The target is a phytocyanin domain-containing protein from malvids.

Target sequence: MRFTGSTRLVIMMVASLWGMSIANKDWGSGYNHTNWGWGWGWGPYHPPNQTQGPNKINVGGSENWHFGFNYTEWAFQNGPFYFNDTLVFKYDPPSNNTFPHSVYLLPNLWSFLTCDLRRAKMIASPTQGGGDGFHFVLNRWRPYYFACGERNGFHCKVGRMRFVVVPLFRWNH

Starting minibinder sequence: DEERERRLIEAMVPILREFLRRFRESGYPYGYFFFFDNGDTIVSAELRREGGRIVASVAALSPEMRAAAERVLRE

Structure prediction before any mutation:
Amino acid sequence: MRFTGSTRLVIMMVASLWGMSIANKDWGSGYNHTNWGWGWGWGPYHPPNQTQGPNKINVGGSENWHFGFNYTEWAFQNGPFYFNDTLVFKYDPPSNNTFPHSVYLLPNLWSFLTCDLRRAKMIASPTQGGGDGFHFVLNRWRPYYFACGERNGFHCKVGRMRFVVVPLFRWNH
Amino acid sequence: DEERERRLIEAMVPILREFLRRFRESGYPYGYFFFFDNGDTIVSAELRREGGRIVASVAALSPEMRAAAERVLRE
């Protein structure tokens, strides 16, 4: 048994490993006989405009996509994100004075929590972050698990270069 | 599959109820909830506190999932 009826223990362990503690966020899953899960959050942010969109969101804001920034917390604070929004990843192309970055999609929550890249898909190579950045459209209603794939997961785990997005549908009045 | 949908509703309802309880206690003006199966979102809800009332917007893959979620959110 890894987890029974509650995934709070997993979330607490992940938050400790990441140095993130957001009391107003929670994620969980069912294990026995199911593949379901859930997540929630609350905060002061109120979506400013239901008629706006699709939006383009620069991942990390002014920090862009780099080693050592807490993207999971950034995503919690800057979300929610919506169906058909575009995420923009900006990072320097490889050179003598830069460390390479990439963008991967991880297949599930467990791979995300452990930075296990074995079944991850590269969606942007180290050369694709320059200029206007790499653009990714949130065109599926499912969790997206983003990570940097460089150094065999070192950037994902130690560099904290990972975050989750679950697109919502815009409110129609 | 109707049996799986029923089991998903049974799993979701107590979790959504607990979310609503915690959100109400938090006092924050905005909250969200989502429930997924096999990696796909099947229910999402956005909540806003307007005065002393909670207003919710629900999206779901089926009318039964939506109805179940809306029923909880009216509590």
């Amino acid at each position: 048994m890894r987890f029974t009826g509650s995934t709070r223990l997993v979330i607490m362990m992940v938050a400790s490993l990441w140095g993130m503690s957001i009391a107003n966020k929670d994620w969980g899953s069912g294990y026995n006989h199911t593949n379901w899960g859930w997540g929630w959050g609350w905060g002061p942010y109120h979506p400013p405009n239901q008629t706006q969109g699709p939006n383009k969101i620069n991942v990390g804001g002014s920090e862009n996509w780099h080693f050592g920034f807490n993207y999971t917390e950034w995503a919690f604070q800057n979300g929610p994100f919506y169906f058909n929004d575009t995420l923009v990843f900006k990072y320097d192309p490889p050179s003598n004075n830069t460390f390479p970055h990439s963008v991967y999609l991880l297949p599930n929550l467990w791979s995300f929590l452990t930075c296990d890249l074995r079944r991850a898909k590269m969606i942007a190579s180290p050369t694709q972050g320059g200029g206007d950045g790499f653009h990714f459209v949130l065109n599926r209603w499912r969790p997206y698990y983003f990570a940097c794939g460089e150094r065999n997961g070192f950037h994902c785990k130690v560099g904290r270069m990972r975050f989750v997005v679950v697109p919502l549908f815009r409110w129609n009045h | 599959d109707e049996e799986r949908e029923r089991r998903l509703i049974e799993a979701m309802v107590p979790i959504l109820r607990e979310f609503l309880r915690r959100f109400r206690e938090s006092g924050y003006p905005y909250g969200y909830f989502f429930f997924f199966d096999n990696g796909d979102t099947i229910v999402s809800a956005e909540l806003r506190r307007e005065g002393g009332r909670i207003v919710a917007s629900v999206a779901a893959l089926s009318p039964e999932m939506r109805a179940a979620a809306e029923r909880v959110l009216r509590e």

All structures and outcomes here are computed, and no experiment supports the predictions of binding.

The first variant changes Glu46 to Phe in the binder's second strand, where the glutamate hydrogen-bonds to target Tyr82 and lies against Leu168 and Trp171. Computed binding goes down. The phenylalanine meets target Trp141 and Phe169 instead, and the pose shifts. Losing the hydrogen bond, which the ring cannot make, probably contributes.

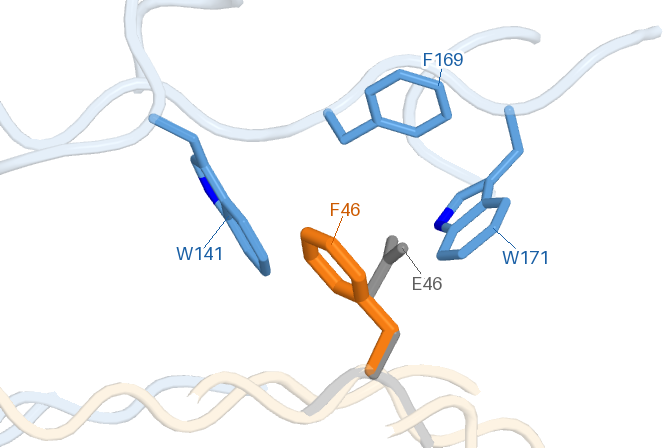
Glu46 to Phe near target Trp141, Phe169 and Trp171, with the old binder laid onto the new pose; close-ups show old side chains gray, new ones orange and target residues blue. In every panel, a dashed line is a polar contact in that particular model; the description keeps to bonds found in a majority of the models.

Phe33 to His, in the first strand, comes with Leu61 to Met in a loop. The old residues rest on target Trp40 and Trp141, respectively. This variant is predicted to bind far worse, with no reliable placement on the target. A smaller, polar ring may suit Trp40 poorly, though either change could be responsible.

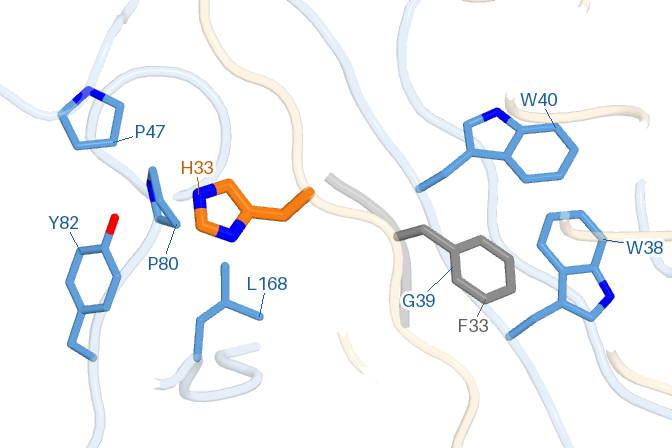
Phe33 to His, laid onto the earlier pose, near target Trp38, Gly39 and Trp40.

Next come Tyr32 to His, Phe34 to Asn and Asn38 to Met. The two first-strand aromatics pair their backbones with target Gly41 and Gly39; Tyr32 also touches Trp40, and Phe34 touches Trp38 and Val166. Asn38, in the following loop, makes a backbone hydrogen bond to target Asn35. The modelled interface deteriorates sharply, leaving the pose uncertain. Lost aromatic surface is a plausible cause, but the three effects cannot be separated.

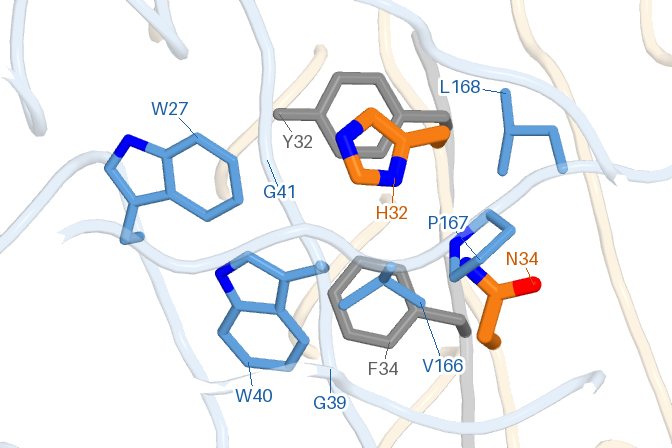
Tyr32 to His and Phe34 to Asn beside target Gly39, Trp40, Gly41 and Val166.

Tyr32 to Gly alters only the residue lying against target Trp40 and Gly41. It is predicted to weaken binding greatly, and no dependable pose emerges. Glycine removes the ring and makes the backbone more flexible, which probably undermines both packing and strand pairing.

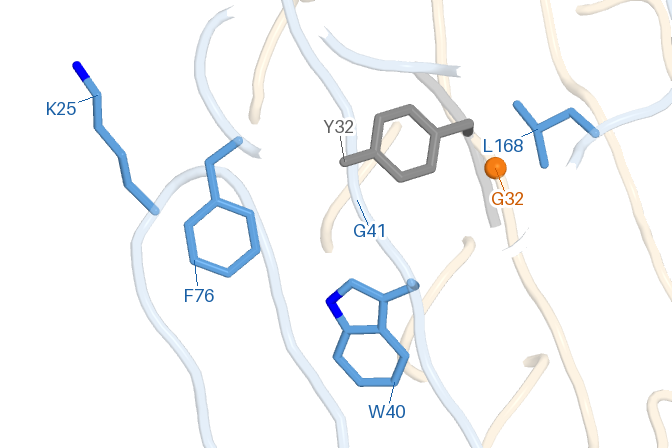
Tyr32 to Gly beside target Trp40, Gly41 and Phe76.

Leu47 to Val changes a second-strand residue with no consistent target contact. Computed binding stays about level, and the starting design remains the current lead. Valine also makes no lasting contact, and a smaller hydrophobic residue that favors strands seems tolerable here.

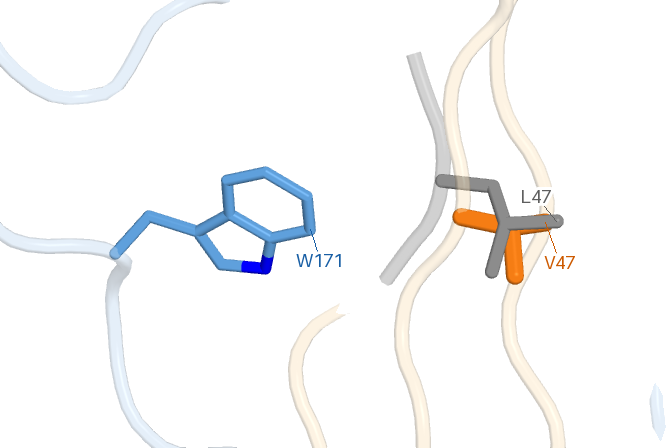
Leu47 to Val, shown with target Trp171.

Another variant combines Leu47 to Asn with Phe35 to Ile, whose original ring lies across target Trp36, Gly37 and Trp38. Computed binding drops steeply, and the complex cannot be placed with confidence. Isoleucine may cover the tryptophans less well, or a polar residue at 47 may unsettle the binder's fold.

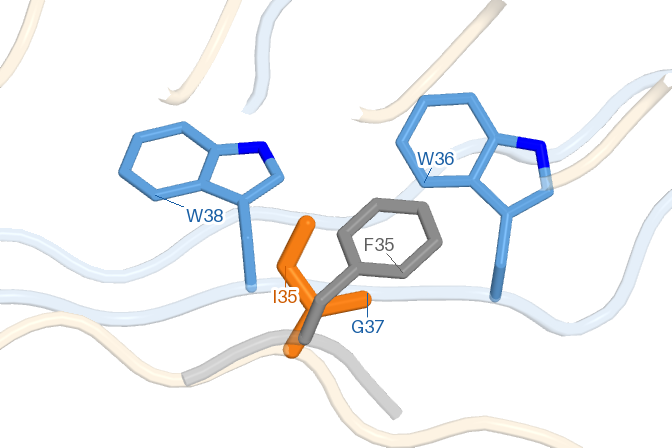
Phe35 to Ile, laid onto the earlier pose, beside target Trp36, Gly37 and Trp38.

Arg22 to Gln, in the first helix, joins Phe33 to Thr and Phe35 to Leu. The arginine touches target Trp40 and Trp42, while the phenylalanines cover Trp40 and the Trp36 to Trp38 stretch. The variant is predicted to bind much worse and has no settled pose. All three changes shrink side chains that meet tryptophans, so their combined loss of packing may explain it.

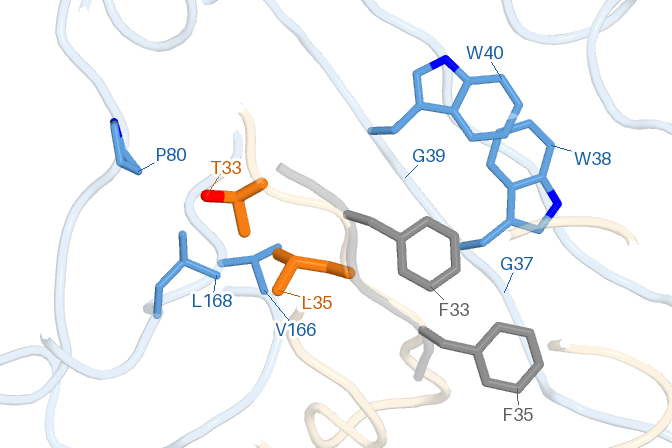
Phe35 to Leu and Phe33 to Thr, laid onto the earlier pose, near target Gly37, Trp38 and Trp40.

Gly31 to His, Phe34 to Trp and Ala56 to Val all add bulk to the sheet. Gly31 grazes target Gly41 and Trp42, Phe34 touches Trp38, Gly39 and Val166, and Ala56 only brushes Trp171. The modelled interface deteriorates. Crowding is possible, but without a trustworthy pose the cause stays open.

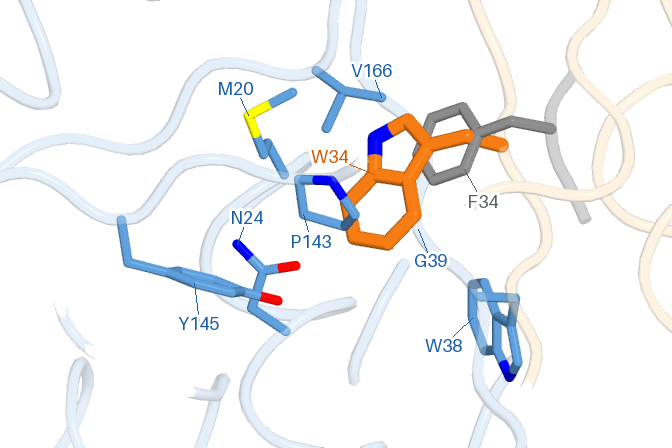
Phe34 to Trp near target Trp38, Gly39, Pro143 and Val166.

Tyr32 to Ser is paired with Ala60 to Met. The tyrosine lies against target Trp40 and Gly41, whereas the third-strand alanine hardly reaches Trp141. Predicted binding is far weaker, with the pose unresolved. As with glycine, loss of the ring at 32 is a likely reason, although the methionine may contribute.

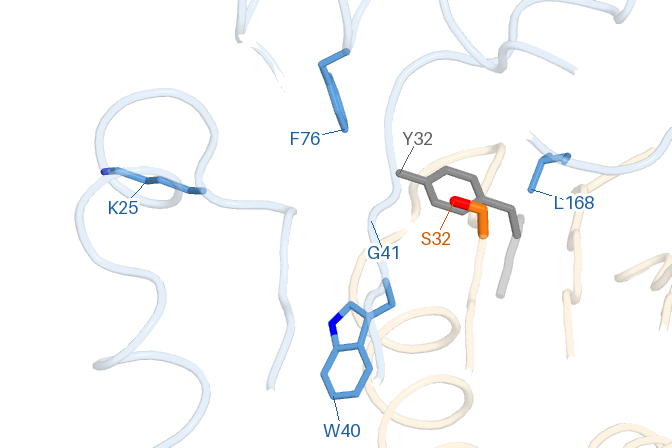
Tyr32 to Ser beside target Trp40, Gly41 and Phe76.

Tyr30 to Arg replaces a first-strand residue that pairs its backbone with target Gly43 and contacts Tyr45, His46 and Pro80. Computed binding falls a long way, and no convincing complex forms. A flexible, charged chain is probably a poor substitute for a flat ring among these cyclic side chains.

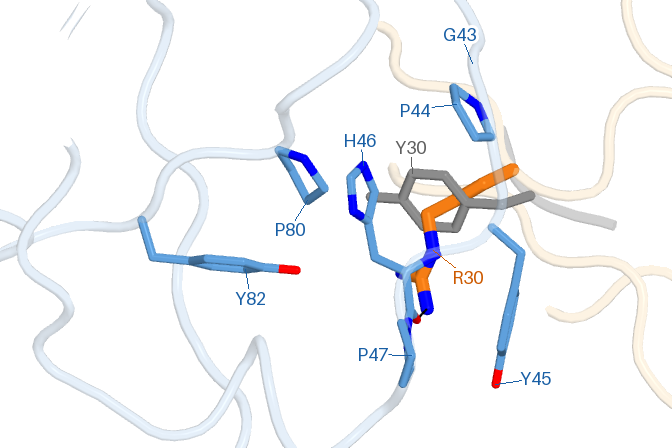
Tyr30 to Arg near target Gly43, Tyr45, His46 and Pro80.

Phe19 to Tyr adds a hydroxyl to a first-helix ring that touches target Trp40 and Trp42. The change is predicted to weaken binding. The pose is uncertain, but burying a polar group without a partner could account for the cost.

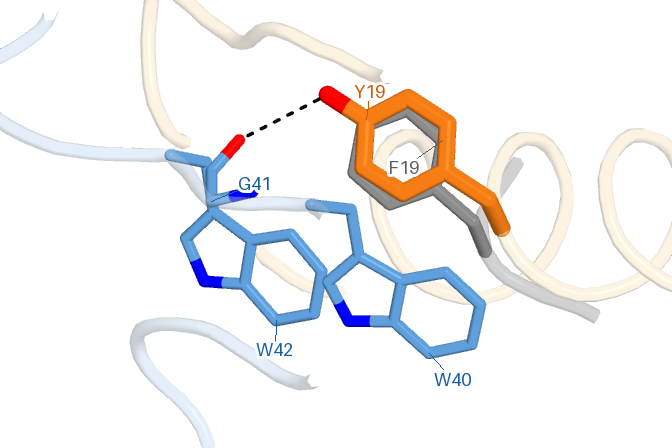
Phe19 to Tyr beside target Trp40, Gly41 and Trp42.

Phe36 to Leu and Asn38 to Asp alter the end of the first strand and its loop. Phe36 pairs with target Gly37 and touches Trp38 and Pro143; Asn38 bonds through its backbone to Asn35. The modelled interface improves greatly, making this the current lead.

Leu36 keeps the Gly37 pairing and the Pro143 contact, and trades Trp38 for Val166. The backbone of Asp38 now hydrogen-bonds to target Tyr145. Farther away, binder Tyr32 gains a hydrogen bond to the backbone of target Phe76 and contacts with Gly79 and Pro80, while binder Ile15 loses Trp36 and Trp40. The strand may be better seated overall, though neither change can be credited alone.

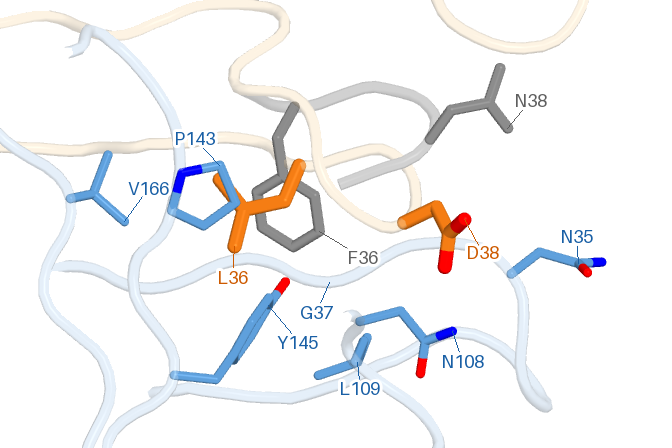
Phe36 to Leu and Asn38 to Asp near target Asn35, Gly37, Pro143, Tyr145 and Val166.

Ser44 to Thr changes a second-strand residue that only skims target Trp141 and Leu168. Computed binding goes up, and the variant becomes the current lead. Threonine packs against both residues, probably because its extra methyl fills a small gap; its branched shape also suits a strand. Binder Asp38 gains a hydrogen bond to the backbone of target Leu109.

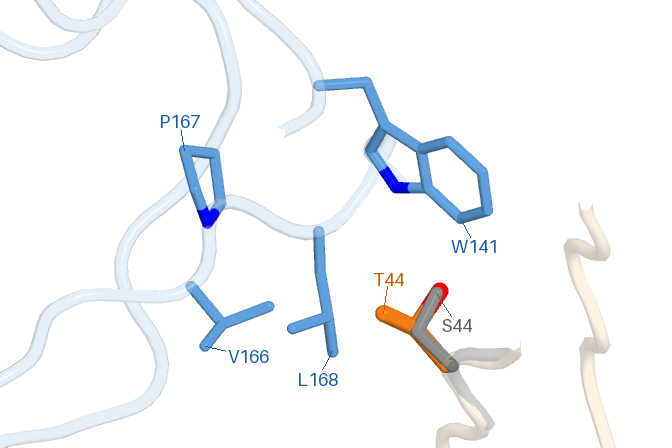
Ser44 to Thr beside target Trp141, Val166 and Leu168.

Leu20 to Lys, Leu36 to Phe and Ala59 to His are made together. Leu20, in the first helix, has no regular target contact. Leu36 touches target Gly37, Pro143 and Val166, and Ala59, in the third strand, touches Trp141 and Phe169. This variant is predicted to bind better and takes over as the current lead.

The restored Phe36 keeps leucine's contacts and adds target Tyr31, Leu109 and Tyr145. His59 has the same partners as alanine, and Lys20 stays off the interface. Fuller packing at 36 is a plausible but unisolated explanation. It also suggests that Asp38 mattered more than Leu36 in the earlier gain.

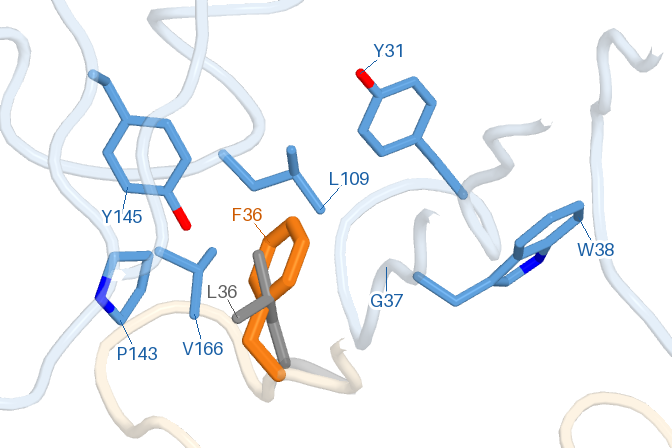
Leu36 to Phe among target Tyr31, Gly37, Leu109, Pro143, Tyr145 and Val166.

Ile15 to Val shortens a first-helix side chain that touches target Trp18, Trp36, Trp38 and Trp40. Computed binding is essentially unchanged, so the current lead keeps its isoleucine. Of those partners valine retains only Trp38, and the contacts do not explain why this costs so little.

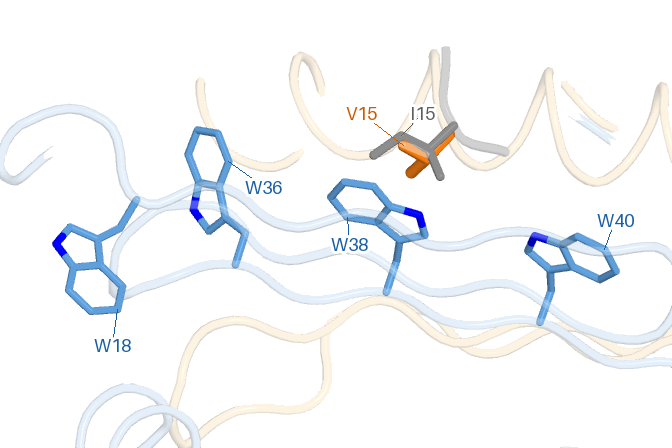
Ile15 to Val near target Trp18, Trp36, Trp38 and Trp40.

The best design overall carries Leu20 to Lys, Asn38 to Asp, Ser44 to Thr and Ala59 to His. Its interface is confidently modelled, and it is predicted to bind far better than the starting design.

Final sequence: DEERERRLIEAMVPILREFKRRFRESGYPYGYFFFFDDGDTIVTAELRREGGRIVASVHALSPEMRAAAERVLRE

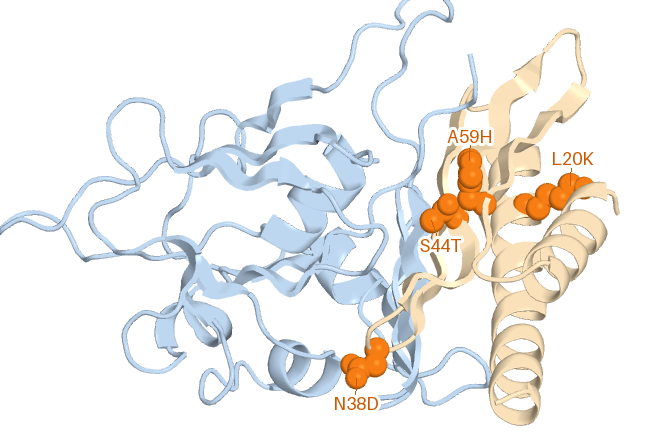
The final complex, with the target pale blue, the binder pale orange and side chains that differ from the start as orange spheres.

Against this target, the predictions favor a strand that pairs with the target's Gly37, Gly39 and Gly41 and carries aromatic side chains. Support is most direct for binder Tyr30 and Tyr32, while the case for phenylalanines at 33 to 36 rests on combined changes. The binder's first helix covers the target's tryptophans, with Phe preferred to Tyr at 19 and either Ile or Val accepted at 15.

Around this core, the predictions favor binder Asp38 near target Leu109 and Tyr145, Thr44 against Trp141 and Leu168, and Glu46 hydrogen-bonded to Tyr82. His59 and Lys20 are compatible, though their separate value is unknown. The changes to avoid are small or charged replacements for the strand's tyrosines, a hydroxyl on the ring at 19, and phenylalanine in place of the hydrogen-bonding glutamate at 46.